Reading a HicB antitoxin surface, one change at a time

The target is a type II toxin-antitoxin system HicB family antitoxin from Planctomycetota.

Target sequence: MRRYGVVLEPTRTGFSAYVPDLPGCVSAGKTRRQTLSLIKGAIRFHIEGMEKDGTPVPEPTSICETVEV

Starting binder sequence: MSEIEKETLKVLEEIRDIVKKLKNGDKSESEKELIKRLGELLKLLRELQKQNGSRYAHQIQVADPEDGAEILAQGHLDIIEQTVDKMIETVKNQ

Here is the predicted structure of the unmutated complex.
């Protein structure tokens, strides 16, 4: 089981999300839950496409850190 | 390149142009009109991907194309542009 990092961005009217380790996976929806559900599907399709093409699937290596400023 | 692939490429190139205009605040067209057109294009893209089987390509997934276009326009437009560029490459190389 791979755990890809997801960056979730609240917007004025909803949420958008993207996956740092998989450029080309993006989702948008009105709720956090809906947007996360969509990005899960996007990741699955992206990986399936890479596997079908014989392209190595990137490992989930991105790390999100917080710092005090 | 098939007729579906040609149409998909045209749609993707127009999406890319709209995203660039939204990023740059192009004053020649209203933001509202750009977002409306983006929603129409996302709807067309979804239908073309169903017909072409390119659902295994890079993905822009929205719950509702009209609301999704508005939400994406408020989000990280650089990431959206990058995603569209990758989708264009995929169609050209199929």

Every structure and binding effect described here is computed; plausible as they may be, none has been measured.

1. Following D to E at position 17, how does the binder compare with the starting design, our first reference, in its binding to the target? Result: It is predicted to bind comparably, so the reference stays as it is. The binder's D17 sits on helix 1 with no steady target contact, and E17 has none either. Both side chains are negatively charged, so the swap probably alters little that the target could feel.

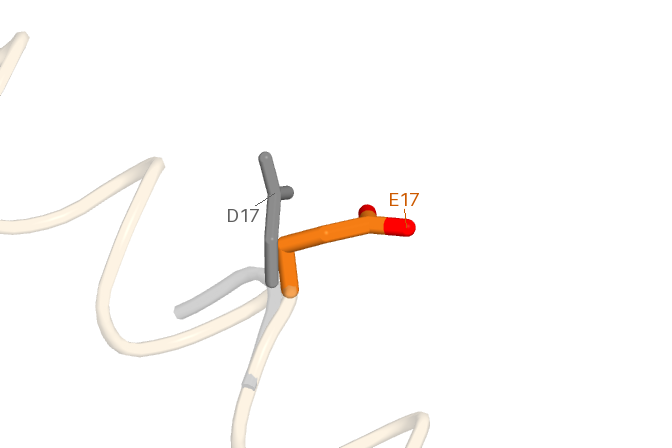
D to E at position 17, with the old side chain in gray and the new one in orange; no target residue, which would be blue, lies close enough to be drawn. The close-ups each come from a single predicted structure, whose polar contacts are dashed; some don't hold up in repeat predictions, and the text doesn't count them.

2. Hypothetically, would Y to Q at position 56 together with Q to W at position 74 make this binder worse at binding the target or better? Result: Worse, by prediction, and neither change is kept. In the reference, Y56 on helix 3 lightly touches the target's F45, H46, G49 and K52. Q74 on helix 4 does more: its side chain hydrogen-bonds to T11 and T13 and to the backbone of R12 and T13. The model finds no reliable placement for the altered binder, so the new contacts can't be read. Bulky, mostly nonpolar tryptophan may replace glutamine's hydrogen bonds poorly, but the two changes came together and the blame can't be divided.

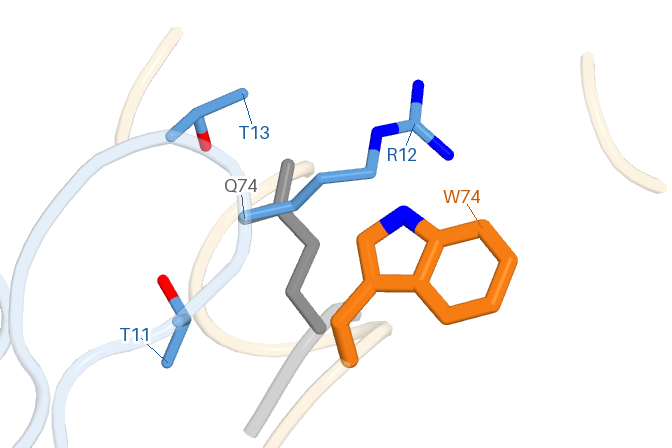
Q to W at position 74, beside the target's T11, R12 and T13.

3. Tell me whether K to A at position 86 affects how the binder binds the target. Result: It doesn't appear to; predicted binding is about level, and the reference keeps its lysine. K86, on helix 5, lies against the target's P23, while the shorter A86 reaches nothing steadily. A salt bridge between the binder's E70 and the target's R12 also disappears from the model. That these losses cost so little suggests that lysine's contact with P23 was contributing little.

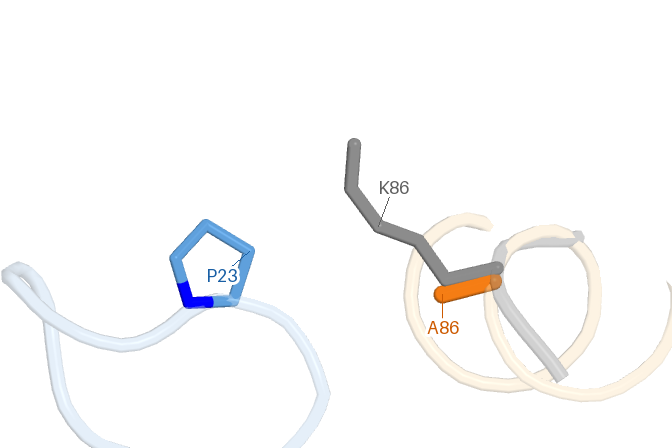
K to A at position 86, near the target's P23.

4. Could you possibly give me your verdict on R to Q at position 55: a help, a hindrance, or neither for binding the target? Result: Neither, really, according to the prediction, and the change is not carried forward. R55 on helix 3 has no steady contact in this reference, whereas Q55 rests against the target's F45. Meanwhile the E70 to R12 salt bridge is lost, as is I71's contact with K30. The new contact may simply be offset by those losses.

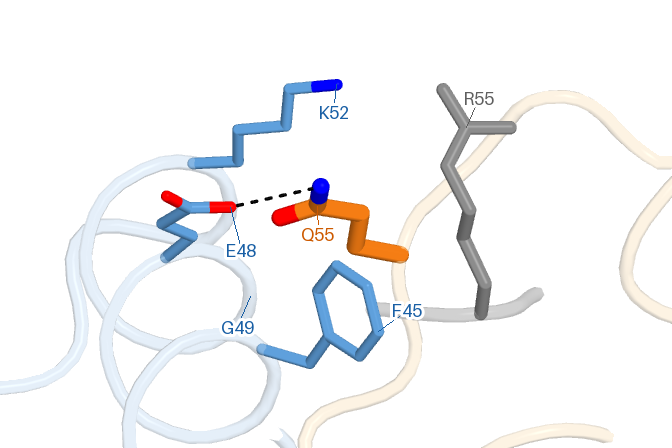
R to Q at position 55, near the target's F45, E48, G49 and K52.

5. Following Q to N at position 61 and H to N at position 76, how does the binder compare with the reference in its binding to the target? Result: It is predicted to bind better, and both changes enter the reference. Position 61 lies in a loop whose backbone pairs with the target's V26 and A28, and that pairing survives. Q61 also packed against L38 and A42; N61 keeps L38, adds a side-chain hydrogen bond to its backbone, and gives up A42. At loop position 76, histidine's backbone hydrogen bond to E9 fades to a light touch. The new bond at 61 is a likely contributor, though the pair was never separated.

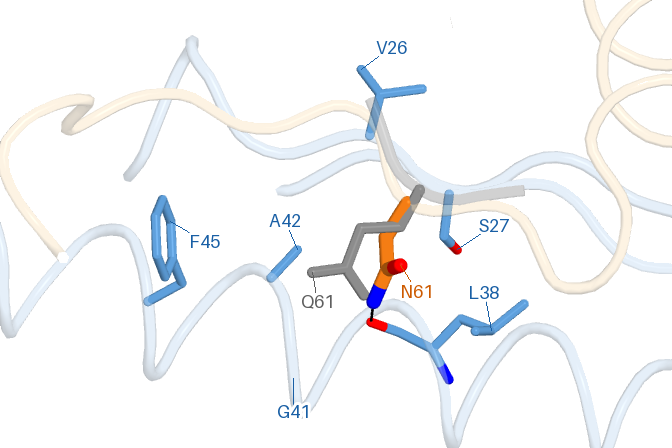
Q to N at position 61, among the target's V26, S27, L38, G41, A42 and F45.

6. Hypothetically, would H to Y at position 58 together with Q to Y at position 59 make this binder worse at binding the target or better? Result: Neither worse nor better, by prediction, so both are left out. On helix 3, H58 packs against the target's G24 and H46, and Y58 loses that steady contact. Q59 pairs through its backbone with G24 and V26 and lies on A42 and F45; Y59 keeps only the V26 pairing. Fewer contacts might be expected to hurt, and the contacts don't explain why the prediction holds level.

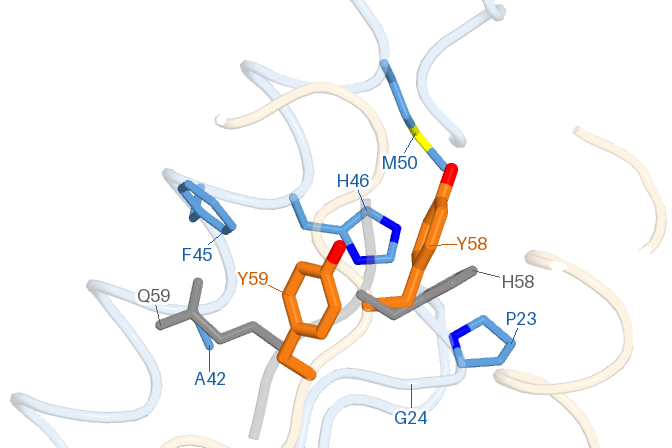
H to Y at position 58 and Q to Y at position 59, around the target's P23, G24, A42, F45, H46 and M50.

7. Tell me whether I to S at position 71 affects how the binder binds the target. Result: It seems to: binding is predicted to weaken, and isoleucine stays. I71 on helix 4 nestles against the target's T11, G14, F15, A28, G29 and K30. With serine, the model offers no dependable pose to inspect. A small polar side chain probably can't replace the nonpolar surface that isoleucine buries here.

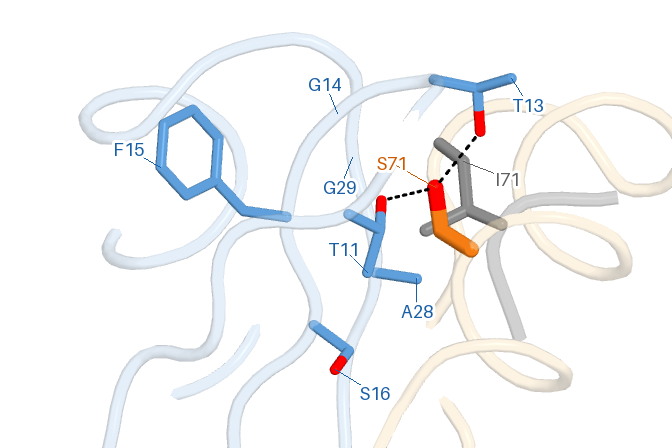
I to S at position 71, amid the target's T11, T13, G14, F15, S16, A28 and G29.

8. Could you possibly give me your verdict on Q to Y at position 59, this time alone: a help, a hindrance, or neither for binding the target? Result: Neither, really; the prediction is comparable, and glutamine remains in the reference. As in step 6, Y59 retains backbone pairing with the target's V26 but loses the pairing with G24 and the packing on A42 and F45. The tyrosine ring finds no steady partner of its own, which may be why its extra size brings no gain.

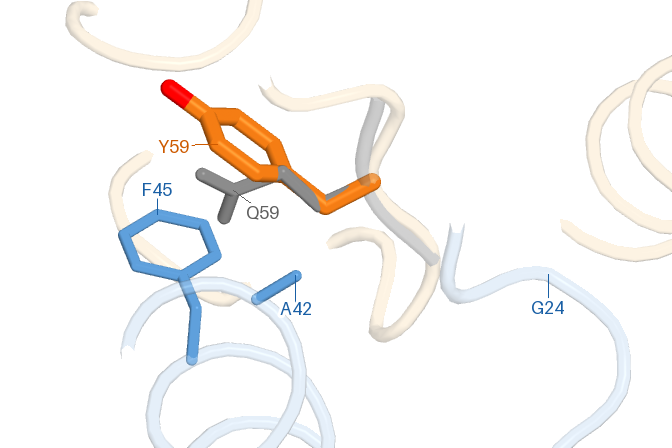
Q to Y at position 59, near the target's G24, A42 and F45.

9. Following Y to V at position 56, I to Q at position 60 and A to D at position 63, how does the binder compare with the reference in its binding to the target? Result: It is predicted to bind far worse, and all three are dropped. Y56 on helix 3 only grazes the target's F45. In the loop that follows, I60 brushes V26, and A63 lightly meets A28, Q34 and L38. The altered binder has no trustworthy pose. Placing a polar and a charged side chain beside largely nonpolar neighbors may be costly, but the three changes can't be told apart.

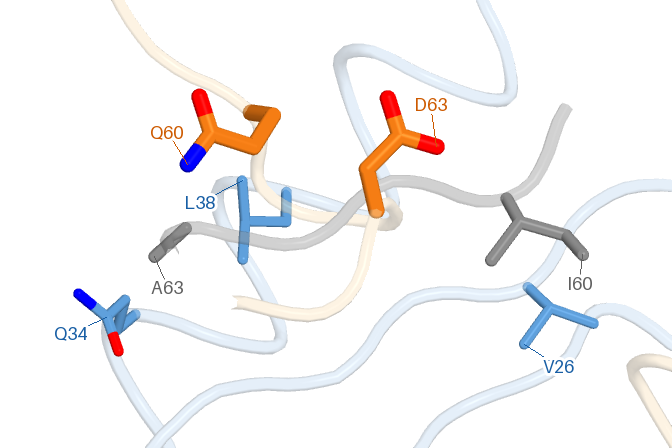
I to Q at position 60 and A to D at position 63, laid onto the earlier design's pose near the target's V26, Q34 and L38.

10. Hypothetically, would G to S at position 75 make this binder worse at binding the target or better? Result: Better, by prediction, and S75 joins the reference. This loop glycine just touches the target's T11; serine makes light contact with E9, T11 and S16. Nearby, A63 gains backbone pairing with A28, while Q74 no longer packs on R12. A small polar side chain plausibly suits these polar neighbors, though its own contacts are slight.

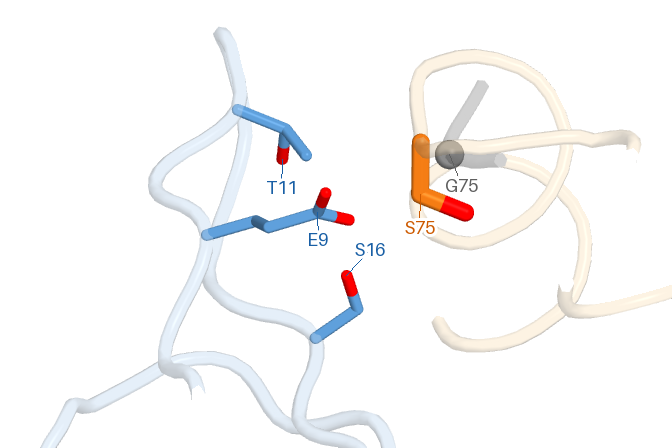
G to S at position 75, near the target's E9, T11 and S16.

11. Tell me whether E to K at position 47 affects how the binder binds the target. Result: It doesn't appear to; predicted binding is about the same, and glutamate is retained. Position 47 is on helix 2, and neither side chain makes steady contact with the target. Even a full reversal of charge seems to go unnoticed, presumably because the site is too remote.

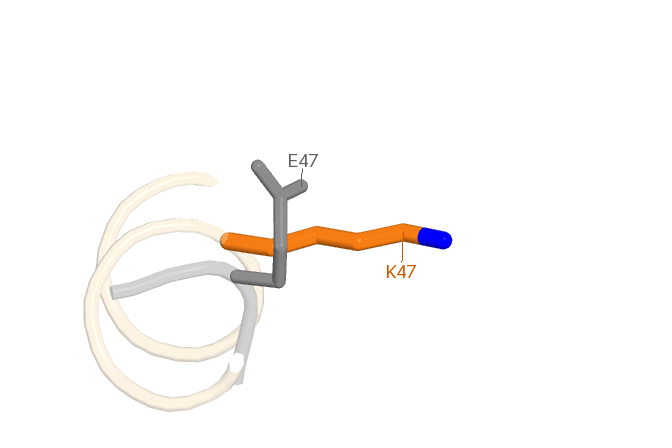
E to K at position 47, where no target residue is close enough to be drawn.

12. Could you possibly give me your verdict on G to T at position 68: a help, a hindrance, or neither for binding the target? Result: A hindrance, and a large one by prediction, so glycine stays. G68 on helix 4 lightly touches the target's A28. No reliable pose emerges with threonine. The likely reason is size: glycine has no side chain, and there may be little room for one here.

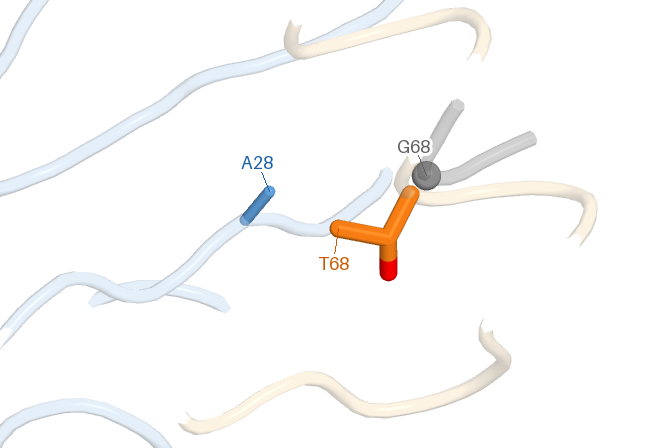
G to T at position 68, facing the target's A28.

13. Following H to Y at position 58, now on its own, how does the binder compare with the reference in its binding to the target? Result: It is predicted to bind comparably, and histidine is kept. H58 has no steady contact in this reference, and Y58 only skims the target's F45. Elsewhere, N61 stops packing on S27 and E70 on T13. So slight a touch probably adds little, in keeping with the level result in step 6.

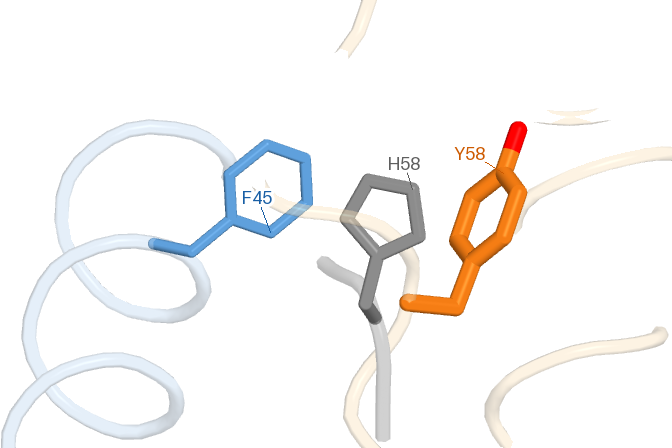
H to Y at position 58, near the target's F45.

14. Hypothetically, would L to F at position 34, R to K at position 37 and K to I at position 86 make this binder worse at binding the target or better? Result: Better, by prediction, and all three are carried forward. Positions 34 and 37, on helix 2, have no steady target contact before or after. On helix 5, K86 barely meets P23, whereas I86 packs against it. The binder's E31 also gains a salt bridge with R12, while A63 loses its pairing with A28. Nonpolar isoleucine plausibly suits proline better than charged lysine does, but no step isolates it from its companions.

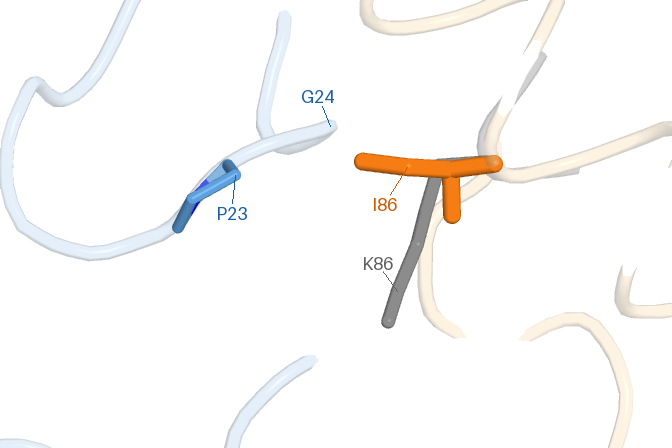
K to I at position 86, near the target's P23 and G24.

15. Tell me whether Q to Y at position 59, tried again on the updated reference, affects how the binder binds the target. Result: It seems to: binding is predicted to improve, and Y59 is adopted. Here Q59 only brushes the target's G24 and V26. Y59 packs on G24 and H46 and pairs through its backbone with V26. In steps 6 and 8 the same tyrosine had no such packing, so the aromatic ring probably helps only when it can settle against these residues.

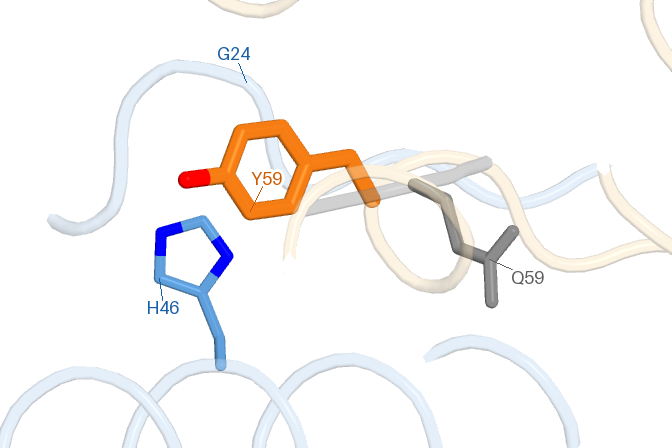
Q to Y at position 59, near the target's G24 and H46.

16. Could you possibly give me your verdict on N to D at position 52: a help, a hindrance, or neither for binding the target? Result: A hindrance, by prediction, and asparagine stays. This loop position has no steady target contact with either residue. The visible difference is at the binder's R55, which loses its packing on G49 and its salt bridge with the target's D53. The added negative charge may disturb that pairing indirectly.

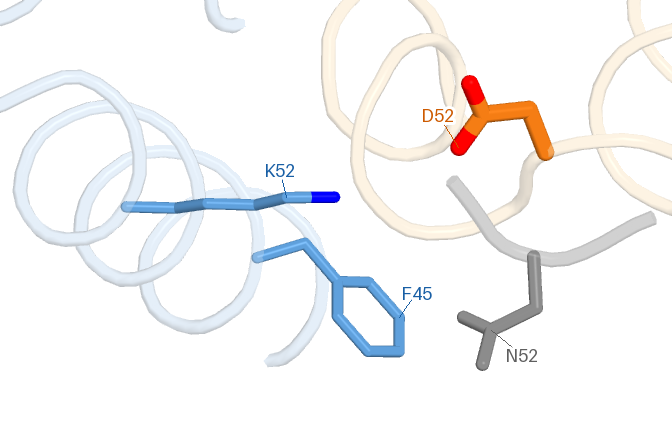
N to D at position 52, near the target's F45 and K52.

The best design is therefore the one from step 15, predicted to bind far better than the starting binder. It carries F34, K37, Y59, N61, S75, N76 and I86.

Final binder sequence: MSEIEKETLKVLEEIRDIVKKLKNGDKSESEKEFIKKLGELLKLLRELQKQNGSRYAHYINVADPEDGAEILAQSNLDIIEQTVDIMIETVKNQ

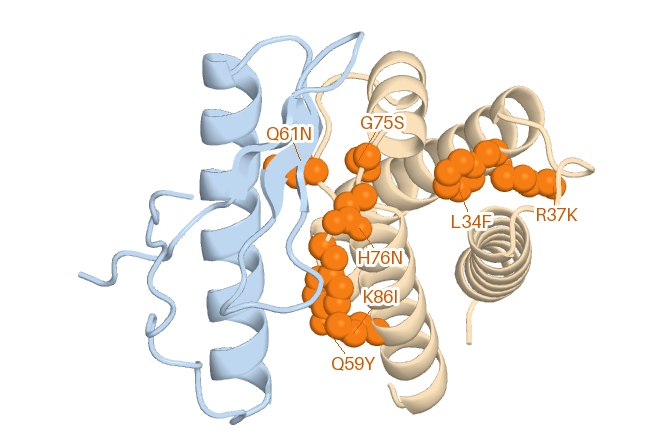
The whole final complex, with the target in pale blue, the binder in pale orange, and the side chains that differ from the start as orange spheres.

What does this target want from a binder? The predictions favor a loop around position 61 whose backbone pairs with the target's V26 and A28, with asparagine at 61 also reaching the backbone of L38. Next to it, tyrosine at 59 is favored when it can lie on G24 and H46; without that packing it is merely tolerated.

On helix 4, position 71 calls for a nonpolar side chain such as isoleucine against T11, F15, A28 and their neighbors, and serine is disfavored. Position 68 appears to need glycine. At 75, small, polar serine is preferred to glycine. Glutamine at 74 offers useful hydrogen bonds near T11 and R12, though the case against tryptophan is clouded by the change made alongside it.

At 86, nonpolar isoleucine looks suited to P23, again with shared credit, while lysine and alanine rank alike. Polar or charged side chains at 60 and 63 are best treated with caution, since they were tried only together and with a change at 56. Positions 17, 47 and 58 tolerate the swaps tried. Distance from the target is no guarantee of safety, however: a new negative charge at 52 is predicted to weaken binding without touching the target at all.